# Shaping a nanobody against a death-on-curing family toxin

The target is a type II toxin-antitoxin system death-on-curing family toxin from the Bacteroidota/Chlorobiota group: MSRRRREPTWLTVTQAMVLHAETLGLFGGKSGLRDKGLLESAIARPQQIFGYEEDVSLFDLAAGYCYGLCRNHPFVDGNKRTGVLLIRAFLFMNGFSFVPVEAETVTMIEMVASDEITEASLSEWIEQSSKKRGSKKR

The starting binder is a nanobody of 117 residues: QVQLQESGGGLVQPGGSLRLSCAASGSISSLTKVGWYRQAPGKQREPVAISKLSGGLEYAEPVKGRFTISRDNAQNKVYLQMNSLKPEDTAVYYCWLLDLSSSSESWGQGTQVTVSS

Predicted structure:
């Protein structure tokens, strides 16, 4: 009776906070969480997409993390960079390396923040920028 | 928990060099943040060099240009090359690791570096 195929490994709010701290640096960064509820909503979004839609890819879910974080803007600063790190971490935990061209990344994330790109187009770019790691998964 | 073990400390004259090594018991990956901290007598532990998840390197101002952090993910090792050492660099140096996958932090036991004539 299960309709679910393979459930990915999900990011947690704690992991998102660690990734956000990465954007600030240890020596001089200052920024805080502006709205915890917006962060929780952004991190929950890919699990909701997975639950409601049967044919979503890992790249769709990675786009969900990045799009949700950039649009919800839960941190004072570092939301765009955190969005990119969410993509990388999610895909790595699910067997893929995210290896985009740096200049493309800047362009894509600015377009996400300004609502100039769809989530589906972001997903396609993520897939094109990703490589599978190893031959078998557990 | 990843376990960390430092080596390479010792006594060195001012202007000399040392290379610290840190062996990790678990995998070091692109989701592993690594670094070196130090603690001088009577002072608080402070960051020295950090290899960020994003690939960037950060250094404390007093060591910038003299110290170089590097990592070898294939061998699960982290290094700190310390050149042009000064008496002010005398401290216990700690390897540090943050594994995003487990959200856990690990510290080595520390290795003594003494810069003295």

The site is mostly helical. One toxin helix presents Q15, V18, L19 and the acidic E22, and leads into a loop carrying G25, L26 and F27. Another helical stretch contributes R88, A89 and F92. The nanobody starts with CDR1 near F92 and E22, CDR2 around E22 and the toxin loop, and CDR3 over Q15, V18 and L19.

Residues are numbered sequentially along each chain, without an antibody numbering scheme. Every structure and binding outcome here comes from computation, and none has been measured at the bench. Each round alters the template, meaning the best design so far.

## The toxin loop and the helical face

Does the nanobody bind the toxin better with E58→V? No, it is predicted to bind worse. In the template, CDR2's E58 lies against toxin G25 and F27 and hydrogen-bonds to the backbone of L26. Valine is shorter and its side chain cannot hydrogen-bond, which may explain the loss, although the variant has no reliable pose to inspect. E58 stays.

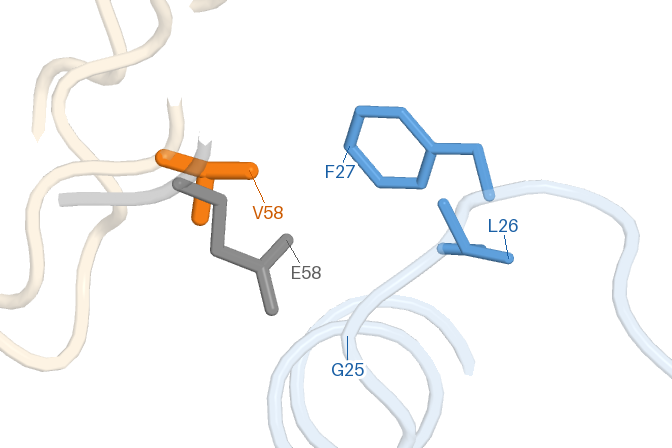
E58→V beside toxin G25, L26 and F27, with the old side chain in gray, the new one in orange and the target's residues in blue. Each close-up shows one of several predicted models, with close polar atoms joined by dashes; the description keeps to bonds found in a majority of the models.

If we make L31→Y and K33→R in CDR1, do we lose affinity? Yes, predicted affinity falls sharply, and both changes are dropped. The nanobody's L31 rests on toxin A89 and F92, while its K33 forms a salt bridge with toxin E22. Tyrosine may crowd the nonpolar patch, and arginine keeps the charge but alters its geometry. The variant cannot be placed with confidence, and neither change can be blamed alone.

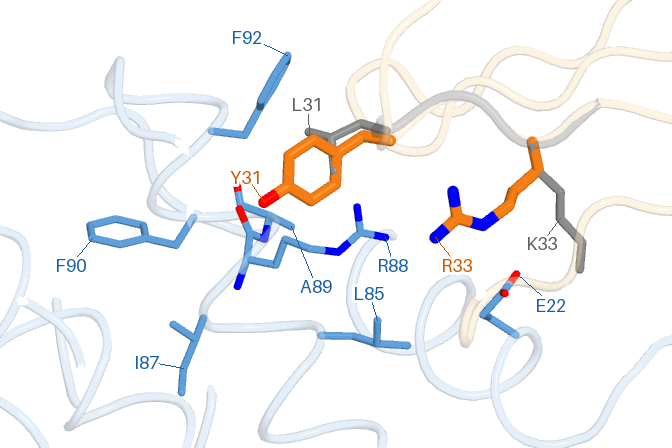
L31→Y and K33→R laid onto the earlier design's pose, near toxin E22, A89 and F92.

How should S101→E in CDR3 compare with the template? Binding is expected to improve. Like serine, the glutamate makes a backbone hydrogen bond to toxin Q15, but it also reaches toxin M93. The gain plausibly comes from the longer side chain covering more surface, as no salt bridge appears. E101 joins the template.

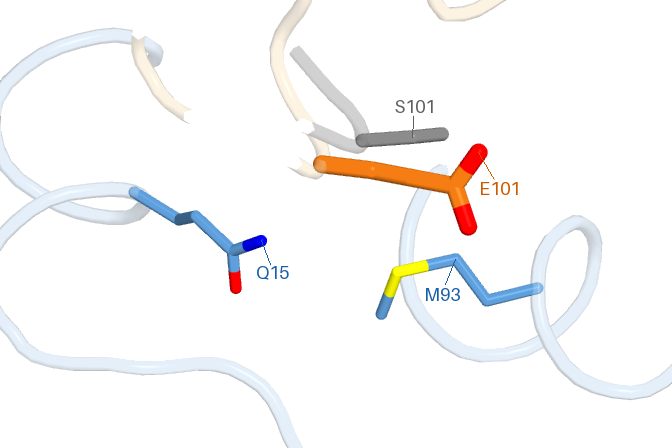
S101→E with toxin Q15 and M93.

Is the L31→N variant going to bind worse? Yes, far worse in the prediction, so L31 stays. This CDR1 leucine now touches toxin A89, F92 and M93, all hydrophobic. Asparagine is similar in size but polar, and burying its amide there would probably be costly. That reasoning rests on the template, since no dependable pose emerges for the variant.

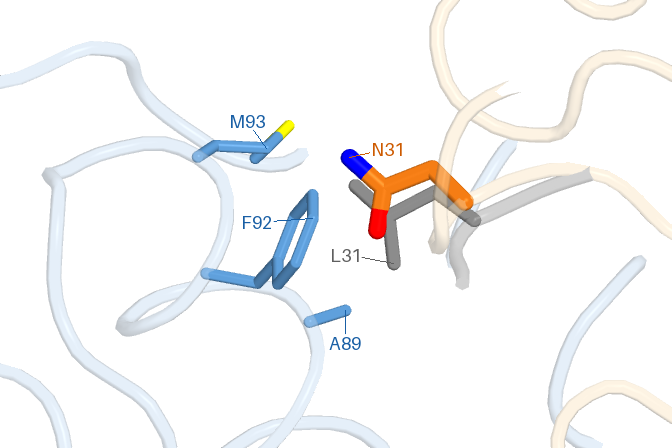
L31→N laid onto the earlier design's pose, beside toxin A89, F92 and M93.

## CDR2 around toxin E22

Does the S54→W variant show enhanced affinity over the template? Yes, modelled affinity rises, and W54 is carried forward. The nanobody's serine hydrogen-bonds to toxin E22 through both backbone and side chain. Tryptophan gives up those bonds and lies against toxin L19, R88 and A89, suggesting that a broad ring spanning the helices is worth more.

Other contacts adjust too. Nanobody K33 now leans on toxin E22 and nanobody L100 reaches toxin M93, while CDR1's S29 and L31 let go of toxin F92 and A89, respectively.

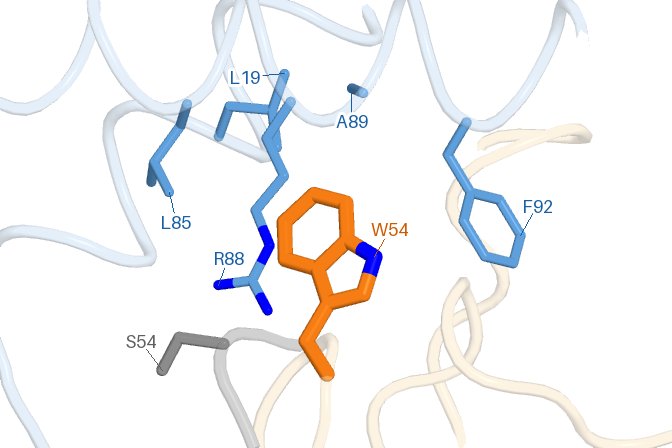
S54→W with the old binder laid onto the new pose, among toxin L19, L85, R88, A89 and F92.

Is a variant with K52→Y and E58→T worse at binding than the template? Yes, it is computed to be worse, and the pair is set aside. The nanobody's K52 sits against toxin E22; tyrosine keeps that contact, adds a hydrogen bond to it and reaches toxin L26. Threonine, however, loses E58's hold on toxin G25 and L26 and finds no lasting replacement.

The pose shifts, moving nanobody L31 off toxin F92 and M93 and onto Q15. Losing E58 is a plausible cause, given the valine result, but this round does not separate the changes.

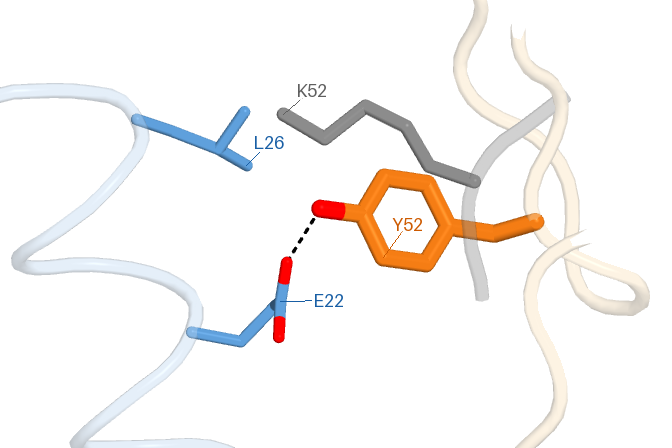
K52→Y with the old binder laid onto the new pose, beside toxin E22 and L26.

Does the nanobody bind better with L53→H? No, predicted binding is worse, and the template keeps its leucine. Histidine retains leucine's packing and backbone hydrogen bond with toxin E22, and adds a side-chain hydrogen bond to it. Meanwhile, nanobody K33 loses its contact with E22, salt bridge included. The new bond seems to come at the price of a more useful charge pair.

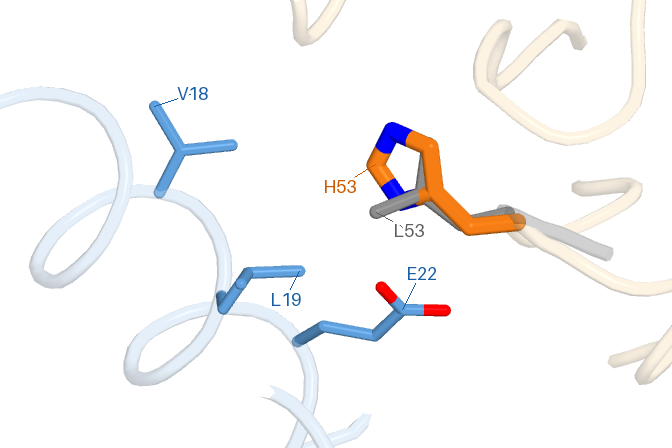
L53→H beside toxin V18, L19 and E22.

## Along the helix bearing toxin Q15

If we make L100→Y, do we lose affinity? Yes, computed affinity drops steeply, so L100 stays. This CDR3 leucine nestles among toxin Q15, V18, L19 and M93, with a backbone hydrogen bond to Q15. The variant adopts a different pose, in which tyrosine meets toxin V18, E22 and F27. The larger, flatter side chain probably does not fit the leucine's niche.

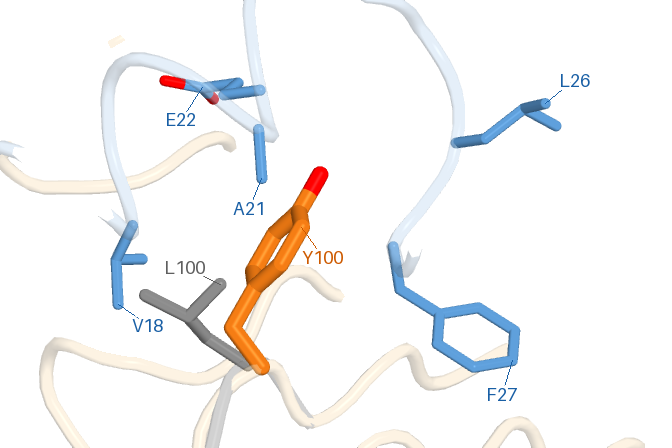
L100→Y with the old binder laid onto the new pose, near toxin V18, E22, L26 and F27.

What should we expect from S103→L? Predicted binding is comparable to the template's. This CDR3 serine touches toxin T14, and leucine extends the contact to Q15, while nanobody L100 loses touch with toxin M93. These effects may cancel, or both may be minor. The template keeps S103.

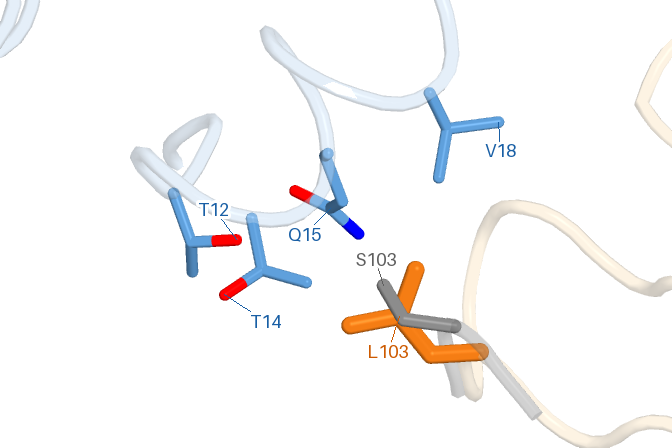
S103→L beside toxin T12, T14, Q15 and V18.

Is a variant with L53→Y and L100→P going to bind worse? Yes, it is modelled as far worse, and neither change is kept. In the template, L53 and L100 make backbone hydrogen bonds to toxin E22 and Q15, respectively; the variant yields no trustworthy pose. Proline restricts the backbone, lacks an amide hydrogen and has less reach than leucine, so it could disrupt CDR3. The tyrosine's share of the loss is unknown.

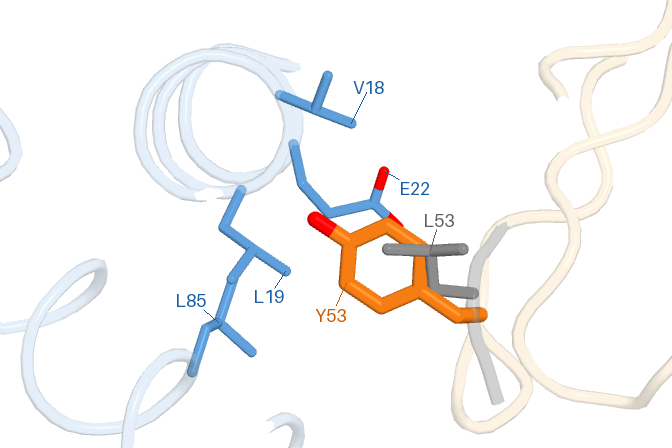
L53→Y laid onto the earlier design's pose, near toxin V18, L19, E22 and L85.

## From toxin L26 to the surface between the helices

Does the Y59→L variant show enhanced affinity? No, predicted affinity is about the same, and Y59 stays. This CDR2 tyrosine only grazes toxin L26, and leucine brushes L26 and F27 just as lightly. With so little contact, the exchange apparently has little to offer or to cost.

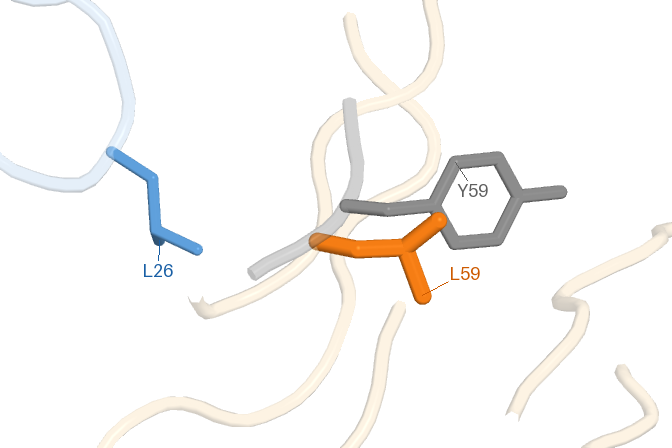
Y59→L beside toxin L26.

Is the W54→G variant worse at binding than the template? Yes, it is predicted to be much worse. Tryptophan's packing against toxin L19, R88 and A89 gives way to glancing contacts with E22, L85 and R88, and nanobody L100 parts from toxin M93. Some starting contacts return, including the backbone hydrogen bond from nanobody L53 to toxin R88, but they do not appear to make up for the missing ring. W54 stays.

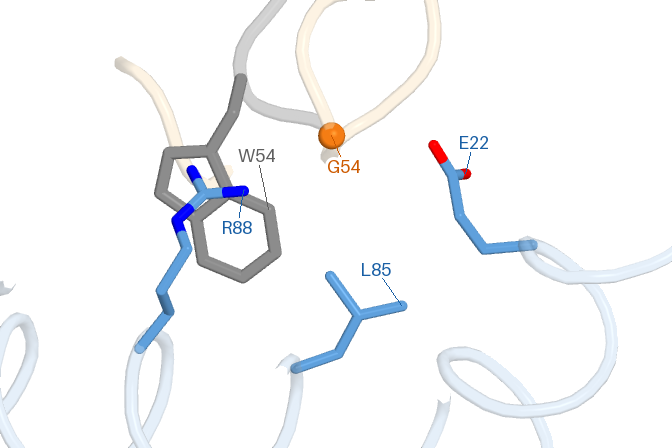
W54→G with the old binder laid onto the new pose, near toxin E22, L85 and R88.

How should Y59→K together with L98→M compare with the template? Binding is expected to be severely impaired, and the pair is dropped. Lysine loses Y59's light touch on toxin L26, and methionine loses the contact that CDR3's L98 makes with toxin V18. Neither settles against the target, and nanobody L31 and L100 both come away from toxin M93. Position 59's tolerance of leucine casts suspicion on L98→M, but a charged lysine near the hydrophobic toxin loop could also be responsible.

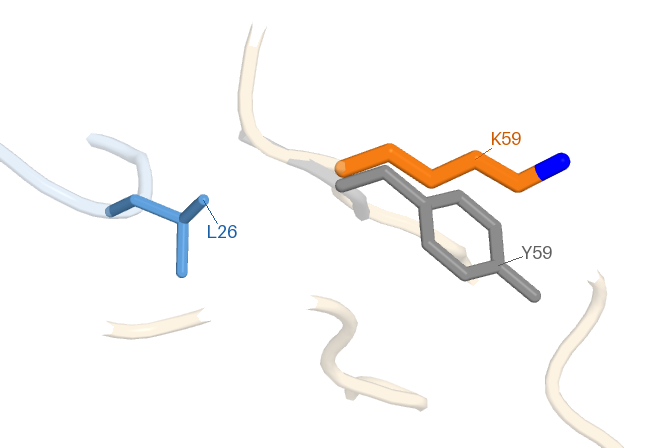
Y59→K beside toxin L26.

Is the W54→Y variant going to bind worse? Yes, the predicted loss is large, and the template is unchanged. Tyrosine still lies against toxin R88 but misses L19 and A89, and nanobody L100 again loses toxin M93. Being aromatic is apparently insufficient here: tryptophan's broader double ring seems to be what bridges the helices.

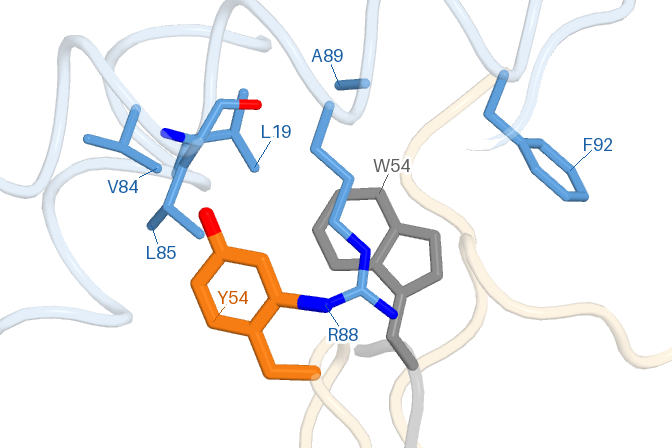
W54→Y among toxin L19, L85, R88, A89 and F92.

Does a variant with I50→F and L53→F show enhanced affinity? Yes, computed affinity improves, and both changes enter the template. The nanobody's F50 rests on toxin L26, as isoleucine does. Its F53 keeps leucine's packing and backbone hydrogen bond with toxin E22 and also covers V18 and L19. Unlike the histidine variant, this one retains the salt bridge from nanobody K33. Wider nonpolar contact is a plausible explanation, though neither phenylalanine is tested alone.

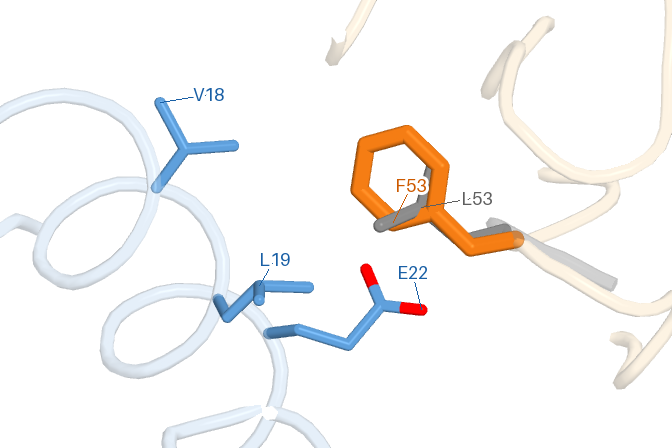
L53→F beside toxin V18, L19 and E22.

## The whole interface

The best design overall carries I50→F, L53→F, S54→W and S101→E. It is predicted to bind far better than the starting nanobody, and its interface is modelled with confidence.

Its sequence is: QVQLQESGGGLVQPGGSLRLSCAASGSISSLTKVGWYRQAPGKQREPVAFSKFWGGLEYAEPVKGRFTISRDNAQNKVYLQMNSLKPEDTAVYYCWLLDLESSSESWGQGTQVTVSS

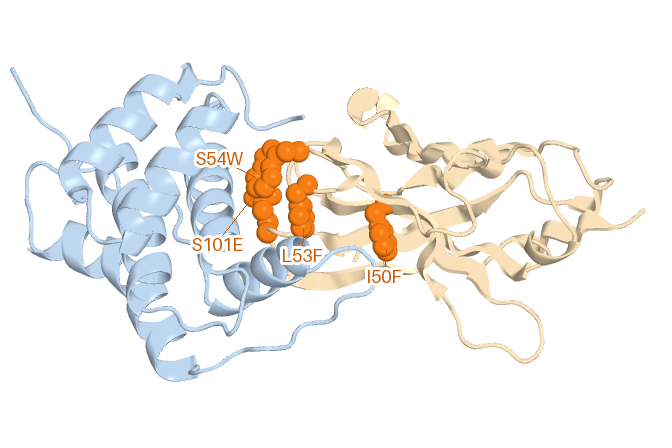
The final complex, with the toxin in pale blue, the nanobody in pale orange and the side chains that differ from the start as orange spheres.

The predictions favor a binder that covers the toxin's helices with well-fitted hydrophobic side chains. At nanobody position 54 that means tryptophan, which in the final model spans toxin L19, L85, R88 and A89. Leucine suits position 31, against toxin F92 and M93, and position 100, among toxin Q15, V18, L19 and M93. Keeping nanobody L98 and adding F50 and F53 are also favored, though that evidence comes from paired changes.

Around this core, the predictions favor specific polar contacts: nanobody K33 paired with toxin E22, nanobody E58 bonded to the backbone of toxin L26, and backbone hydrogen bonds from CDR3 to toxin Q15, with glutamate preferred over serine at position 101. Nanobody positions 59 and 103 accept leucine without a predicted gain.

The changes to avoid, by these predictions, are a polar asparagine at 31, a smaller replacement for W54, a short side chain at 58, tyrosine at 100, and histidine at 53, whose extra hydrogen bond to toxin E22 comes with the loss of the salt bridge.